# Designing a nanobody against nucleoside 2-deoxyribosyltransferase

The target, nucleoside 2-deoxyribosyltransferase: MKPTVYLAGPITGTSYDECADWRDQVKMWLAPSIVAYSPLRSKQYLRNETNVKDAYDEFVLSTQRGIYTRDLYDCRTKDLIFVNFLGAQKVSIGTVMEIAWAAAFNKLIVLVMEKEGNIHEHSMLREACPLRAETLEDGLFITKALLLP

The starting nanobody, numbered sequentially along the chain: QVQLQESGGGTVQPGGSLKLSCSAAPELTLSKYANGWFRQAPGQEREFVAGIFARDGSTYYADSVKGRFTISRDNAMNAVYLQMNSVKAEDTAVYYCAADRLGYGPGFGGGKTYWGQGTQVTVSS

Predicted starting complex, target first:
């Protein structure tokens, strides 16, 4: 069975491209040895959004309950939670909740965030995420080191 | 938009060797990117073969090629190479060079992945 990774990071208030592109890149560089799961999978209807909203009631996977349900399921069932806060301009409450879920579920967490000055810097996150990187490349290295022989 | 150009593909016998090259346009400085080789056989998804990290130059490989293939980079020539040794029939594919910033750019660390056009490697008796 191949190890699995959930790709967490801000979505609401960003463009689709901003939140999807790094996830596609990380997924590509982890494949095929590690299977990455994006919270944007099966959500191609968002592809033209320049400012992704909190919810889209016309799409079952993008209602508030749909988002909550699948994001929680992913945090509970994947082996590692890969969190990208690089460049974040606003606190992502949803991503912070996913970190808390991952910690409670005893999952591996890799946190990618600037060394200093990121709006998410907080003592609780430092305690939950001791495996920290400053670039996606370093996050990928840590992820491979944790999950592959 | 020719940013990356592969060369060195061809036909090789099982157990033989082949060296692939990837040259980048001057405006694309490969040492600032994670560089990689990917391959695609007919009817299959493109798969990772080998990569070099930008930050420290460390290399990593798909399990199917470990010990047989070696990735290297020449910063002066702005080129990346794939030395393929002890080739097998299952190595037959179109090989693609890629360059990706992986968190060295602005925003959420994403950006454009640059791809070459591909070079065919055929392993046959």
């Amino acid at each position: 069975m191949k190890p699995t990774v959930y790709l967490a990071g801000p979505i609401t208030g960003t463009s689709y491209d901003e939140c999807a592109d790094w996830r596609d890149q990380v997924k590509m560089w982890l494949a095929p040895s590690i299977v990455a799961y994006s919270p944007l999978r099966s959500k191609q209807y968002l592809r033209n959004e320049t400012n992704v909203k909190d919810a889209y009631d016309e799409f079952v996977l993008s209602t508030q309950r749909g988002i909550y349900t699948r994001d929680l399921y992913d945090c509970r069932t994947k082996d590692l939670i890969f969190v990208n806060f690089l460049g974040a301009q606003k606190v992502s409450i949803g991503t912070v909740m996913e970190i808390a879920w991952a910690a409670a579920f005893n999952k591996l967490i890799v946190l990618v965030m600037e060394k200093e000055g990121n709006i998410h810097e907080h003592s609780m996150l430092r305690e939950a995420c001791p495996l920290r990187a400053e670039t996606l490349e370093d996050g990928l290295f840590i992820t491979k080191a944790l999950l592959l022989p | 938009q020719v940013q990356l150009q592969e060369s060195g593909g061809g036909t090789v016998q099982p157990g033989g060797s082949l060296k692939l090259s990837c040259s980048a346009a001057p405006e694309l400085t490969l040492s600032k990117y994670a560089n990689g080789w990917f391959r695609q056989a007919p009817g299959q998804e493109r798969e990772f073969v080998a990569g070099i990290f930008a930050r420290d130059g460390s290399t990593y490989y798909a399990d199917s090629v470990k010990g047989r293939f070696t990735i290297s980079r020449d910063n002066a020539m702005n080129a990346v190479y794939l030395q393929m040794n002890s080739v097998k029939a299952e190595d037959t594919a179109v090989y693609y060079c890629a360059a990706d910033r992986l968190g060295y750019g602005p925003g959420f660390g994403g950006g454009k992945t640059y791809w070459g056009q591909g070079t065919q490697v055929t392993v046959s008796s």

All structures and outcomes below are a structural model's predictions, plausible but untested by experiment.

## F108R

In predicted binding, the F108R mutant was essentially unchanged. In the binder's CDR3 loop, Phe108 had rested against the target's Pro10, Thr14, Glu18, Gly87 and Ala88, with a backbone hydrogen bond to Asn84. Arginine only grazed the target's Gly87 and Glu114. Losing so much contact at no apparent cost suggested that the ring was dispensable. The starting design was kept.

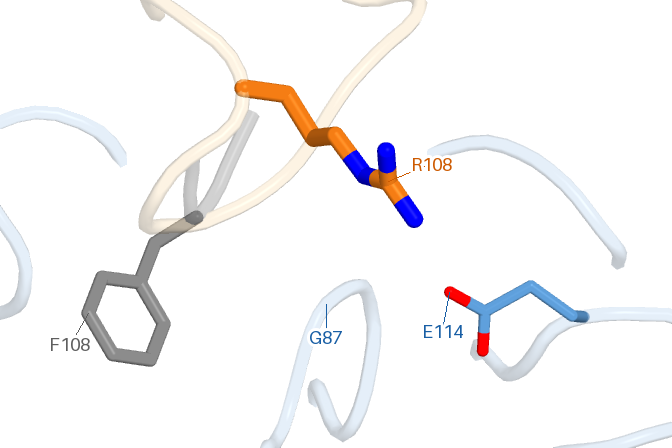
F108R near the target's Gly87 and Glu114 (blue), with the old side chain (gray) overlaid on the pose of the new one (orange). Each close-up shows one of several predicted models, with close polar atoms joined by dashes; the text goes by what most predictions agree on, which may be fewer bonds.

## L102T

With L102T, the best design so far was expected to remain much the better binder. Leu102, in CDR3, had touched the target's Trp29, Glu137 and Leu140, while its backbone hydrogen-bonded to those of Leu136 and Glu137. The mutant could not be placed reliably on the target. Threonine is shorter, more polar and branched next to the backbone, so it probably suited this largely hydrophobic site poorly.

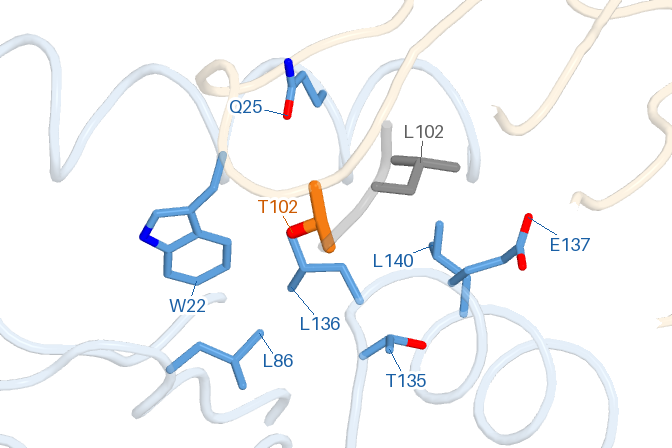
L102T laid onto the earlier pose, among target residues including Leu136, Glu137 and Leu140.

## A34Y

Benchmarked against the best design so far, A34Y ranked far lower for predicted binding. Ala34, in CDR1, had sat against the target's Trp29, and with tyrosine the model found no convincing complex. A long, rigid aromatic side chain may have been hard to accommodate beside the tryptophan.

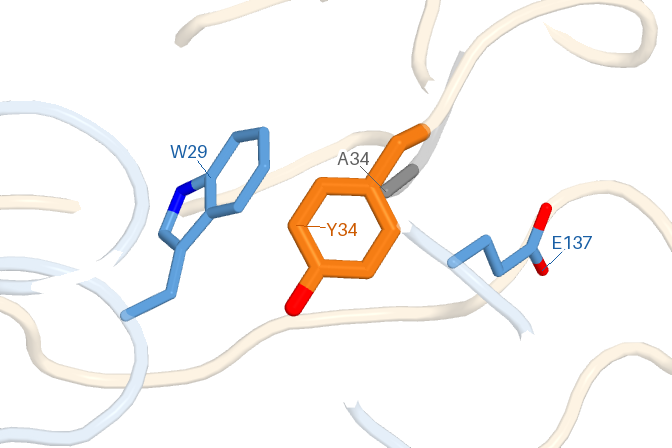
A34Y beside the target's Trp29 and Glu137.

## L102W and G107L

Modelled binding was severely impaired by L102W with G107L, both in CDR3. Tryptophan put a double ring where leucine had met the target's Trp29 and Leu140, and the second change added bulk to a glycine that had skimmed the target's Leu86 and Gly87. No dependable arrangement emerged, and crowding at either position could have been responsible.

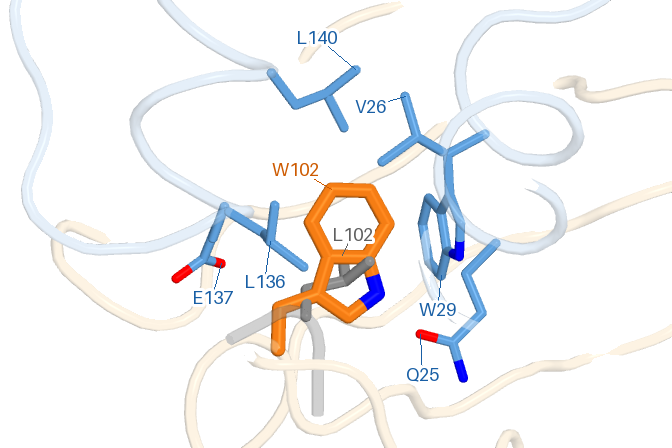
L102W among target residues including Trp29, Leu136 and Leu140.

## F53A and G109R

Against a mutant carrying F53A and G109R, the best design so far was predicted to bind far better. Phe53, in CDR2, had lain against the target's Glu137 and Phe141, while Gly109, in CDR3, had brushed its Leu86 and Leu136. The mutant's placement was uncertain. Removing the ring or putting a charge near those leucines might each have done harm.

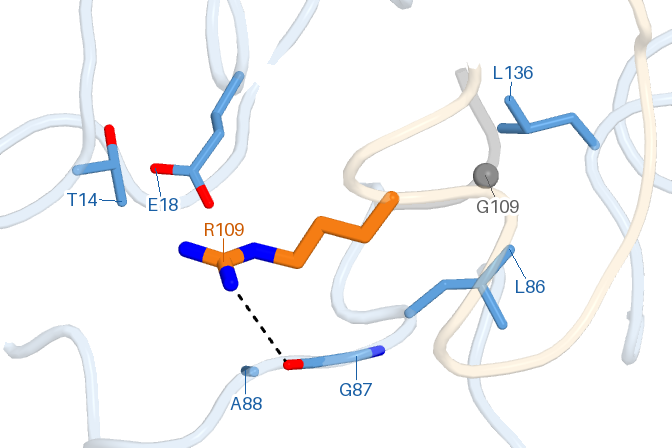
G109R near target residues including Leu86, Gly87 and Leu136.

## L102F

L102F ranked far below the best design so far in computed binding, again without a trustworthy pose. Phenylalanine is hydrophobic like leucine, but larger and flat. The site between the target's Trp29, Glu137 and Leu140 therefore seemed to select for shape as well as hydrophobicity.

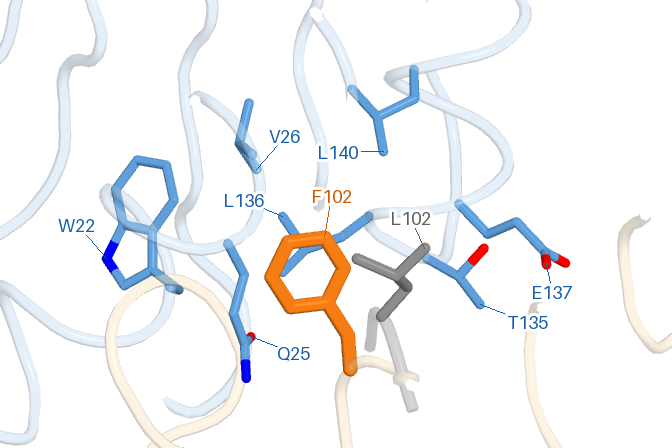
L102F laid onto the earlier pose, near the target's Val26, Leu136 and Leu140.

## D100G and F108W

Predicted binding fell sharply with D100G and F108W, and the model could not settle on a complex. Asp100, in CDR3, had nestled against and hydrogen-bonded to the target's Gln25 and Trp29. Glycine removed that polar side chain, a plausible cause, although the larger ring at binder position 108 could also have fitted badly near the target's Gly87.

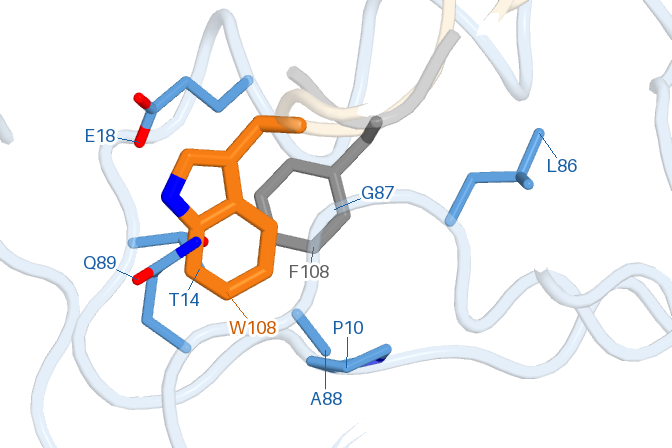
F108W among target residues including Pro10, Thr14, Glu18 and Gly87.

## N35A and F108R

With N35A and F108R, the mutant was predicted to outperform the best design so far by a wide margin, and both changes were carried forward. In CDR1, Ala35 only grazed the target's Trp29, as asparagine had. Arg108 gave up the ring's close contacts and lightly touched the target's Glu18, Leu86 and Gly87.

Elsewhere, the binder's Phe53 reached the target's Lys144, Arg55 reached Phe141, and Ala98 met Trp29 as Ala34 eased away from it. Because F108R alone had made little difference, the gain probably came from N35A, alone or in concert with arginine. A smaller residue may have let its neighbors settle better against the target.

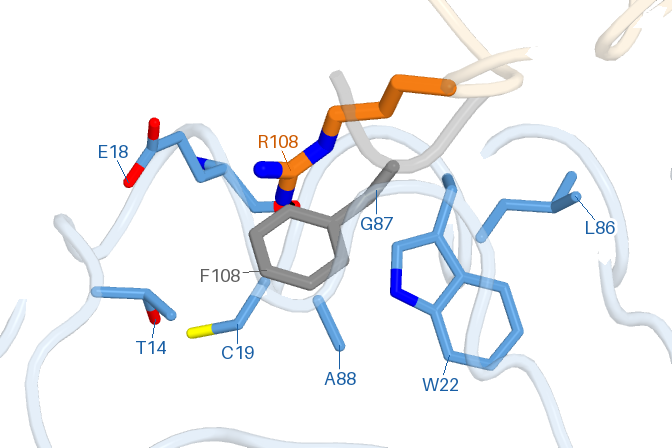
F108R near target residues including Glu18, Leu86 and Gly87.

## L102I and Y104M

Compared with the new best design so far, the mutant with L102I and Y104M ranked far lower for predicted binding and had no reliable pose. Leu102 had contacted the target's Trp29, Leu136 and Glu137, whereas Tyr104, also in CDR3, had only skimmed Thr135. Isoleucine matches leucine in size but branches nearer the backbone. That made it the likelier cause, though methionine could not be excluded.

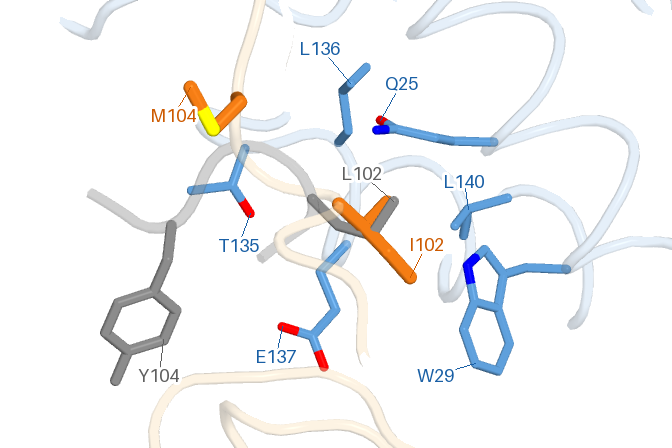
L102I and Y104M near target residues including Trp29, Thr135 and Leu136.

## A35V

Modelled binding was impaired by A35V. Valine touched the target's Trp29 as lightly as alanine had, but its neighbors shifted. The binder's Ala34 and Phe53 moved onto Trp29 while Phe38 and Ala98 lost it, and Phe53 left the target's Phe141. Extra bulk at position 35 apparently disturbed the surrounding fit.

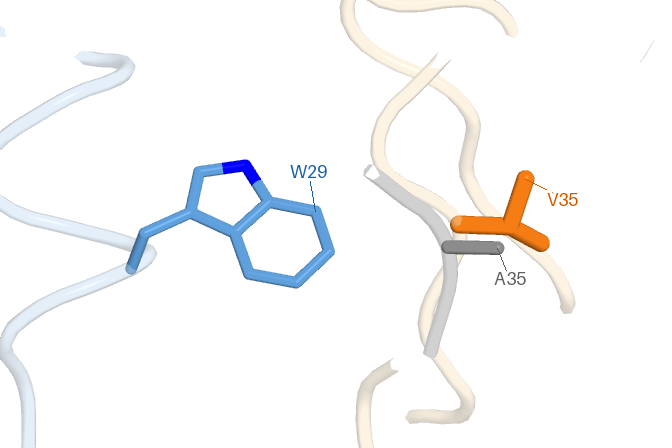
A35V beside the target's Trp29.

## A98S and G103A

Faced with A98S and G103A, both in CDR3, the best design so far remained much the better predicted binder. Ser98 lost alanine's contact with the target's Trp29. Ala103 still brushed the target's Leu136 but no longer Thr135. The binder's Ala34 and Phe53 shifted onto Trp29 as Phe38 left it, while Phe53 lost the target's Lys144 and Arg55 lost Phe141. Either a hydroxyl beside the tryptophan or a stiffer loop might have caused this.

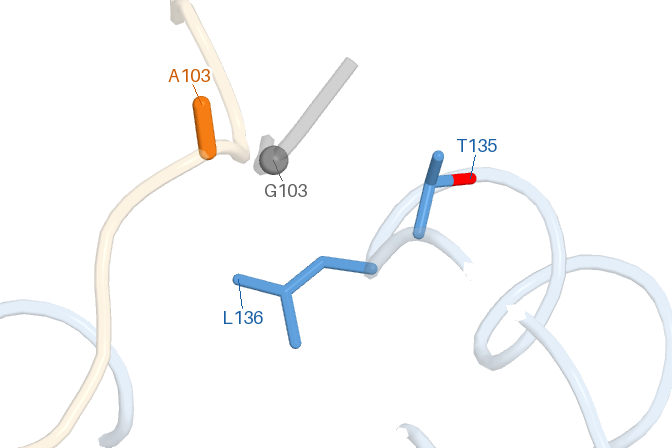
G103A next to the target's Thr135 and Leu136.

## R108T and T113G

R108T with T113G ranked far below the best design so far in computed binding, and no credible complex was found. Both CDR3 residues had made only glancing contacts, Arg108 with the target's Glu18, Leu86 and Gly87, and Thr113 with its Gln25 and Met28. Such light contacts did not explain so large a loss.

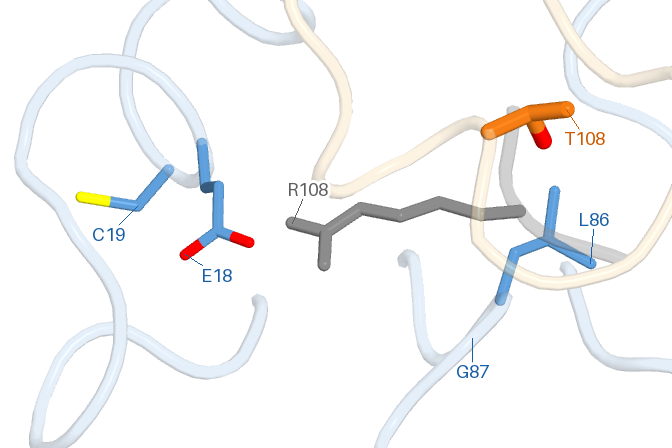
R108T near the target's Glu18, Cys19, Leu86 and Gly87.

## G105E and R108F

Predicted binding was weakened by G105E with R108F. Neither glycine nor glutamate at CDR3 position 105 kept hold of the target, and the restored Phe108 merely grazed its Leu86. The binder's Leu102 gained contact with the target's Gln25, Lys112 with Asp21, and Gly109 made a backbone hydrogen bond to Asn84. However, Phe53 and Arg55 both lost the target's Phe141, and Phe53 also lost Lys144. Those CDR2 losses may have outweighed the gains, whichever change caused them.

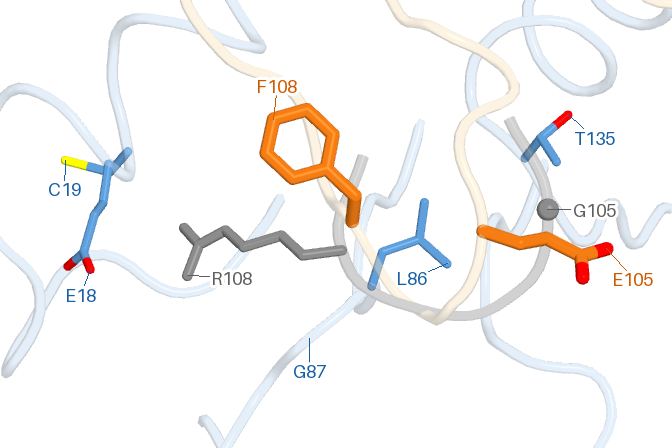
R108F and G105E near target residues including Glu18, Leu86 and Thr135.

## A34L

With A34L, the best design so far was outperformed in predicted binding, and the change was carried forward. Alanine had by then only skimmed the target's Trp29 and Glu137. Leucine pressed against Trp29 and made a backbone hydrogen bond to Glu137. The binder's Tyr60 also gained a hydrogen bond to the Trp29 backbone. Leu102 shifted to the target's Gln25, giving up Trp29 and its backbone bond to Leu136. Leucine, shorter and more pliable than tyrosine, probably filled the space beside the tryptophan without overcrowding it.

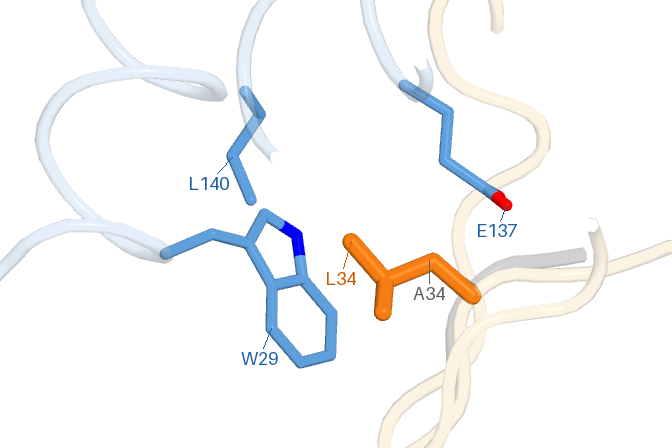
A34L beside the target's Trp29, Glu137 and Leu140.

## A35D and F53V

Benchmarked against the updated best design so far, A35D with F53V ranked far lower for predicted binding. Asp35 still only brushed the target's Trp29, but brought a charge beside it. Val53 kept the target's Glu137 and lost Leu140 and Phe141. The binder's Arg55 lost Phe141 and its backbone bond to Glu137, and Tyr60 lost its bond to Trp29. Either the charge or the missing ring could have unsettled the interface.

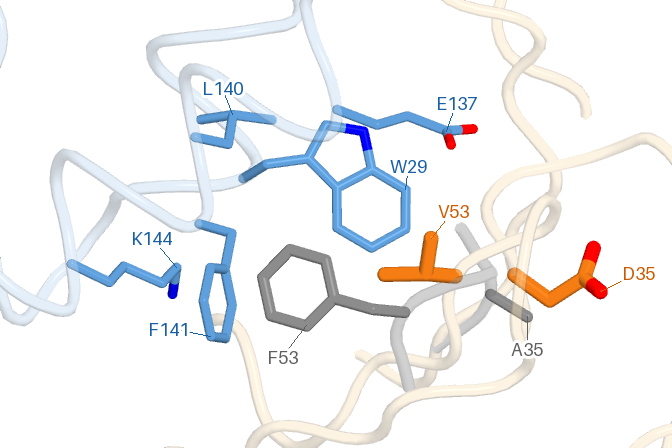
F53V and A35D near the target's Trp29, Glu137, Leu140 and Phe141.

## The final design

The best design overall carried A34L, N35A and F108R. It had a confidently modelled interface and was predicted to bind far better than the starting nanobody.

Its sequence: QVQLQESGGGTVQPGGSLKLSCSAAPELTLSKYLAGWFRQAPGQEREFVAGIFARDGSTYYADSVKGRFTISRDNAMNAVYLQMNSVKAEDTAVYYCAADRLGYGPGRGGGKTYWGQGTQVTVSS

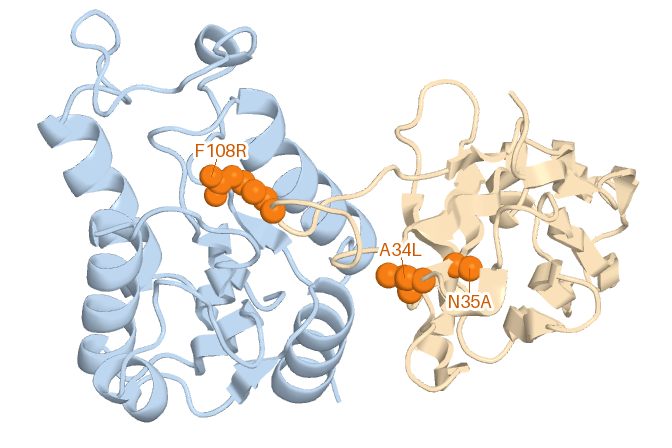
The final complex, with the target pale blue, the binder pale orange and the side chains that differ from the start as orange spheres.

## What this target wants from a binder

The predictions favor a close, mostly hydrophobic fit around the target's Trp29. The binder supplied this through Leu34, Ala98 and the framework's Phe38 and Phe48, with Trp115 on the neighboring Met28. Hydrogen bonds completed the patch, from the binder's Asp100 and Tyr60 to Trp29, and from Gly111 and Thr113 to Gln25. Position 34 did best with a medium aliphatic side chain, and position 35 with little more than a methyl group.

They also favor engaging the target's helix from Leu136 to Lys144. The binder's Leu102 lay against Leu136 and Glu137, Phe53 covered Leu140 and Phe141, and Arg55 formed a salt bridge with Asp138. Backbone hydrogen bonds tied Glu137 to all three CDRs. Arg108 sat against the target's Thr14 and Glu18, though arginine there brought no predicted gain by itself.

Above all, the predictions argue against replacing Leu102, and against tyrosine at position 34 or larger residues at 35. Shrinking Phe53, removing the Asp100 side chain and making position 98 polar also looked unfavorable, but each was tried only alongside another change.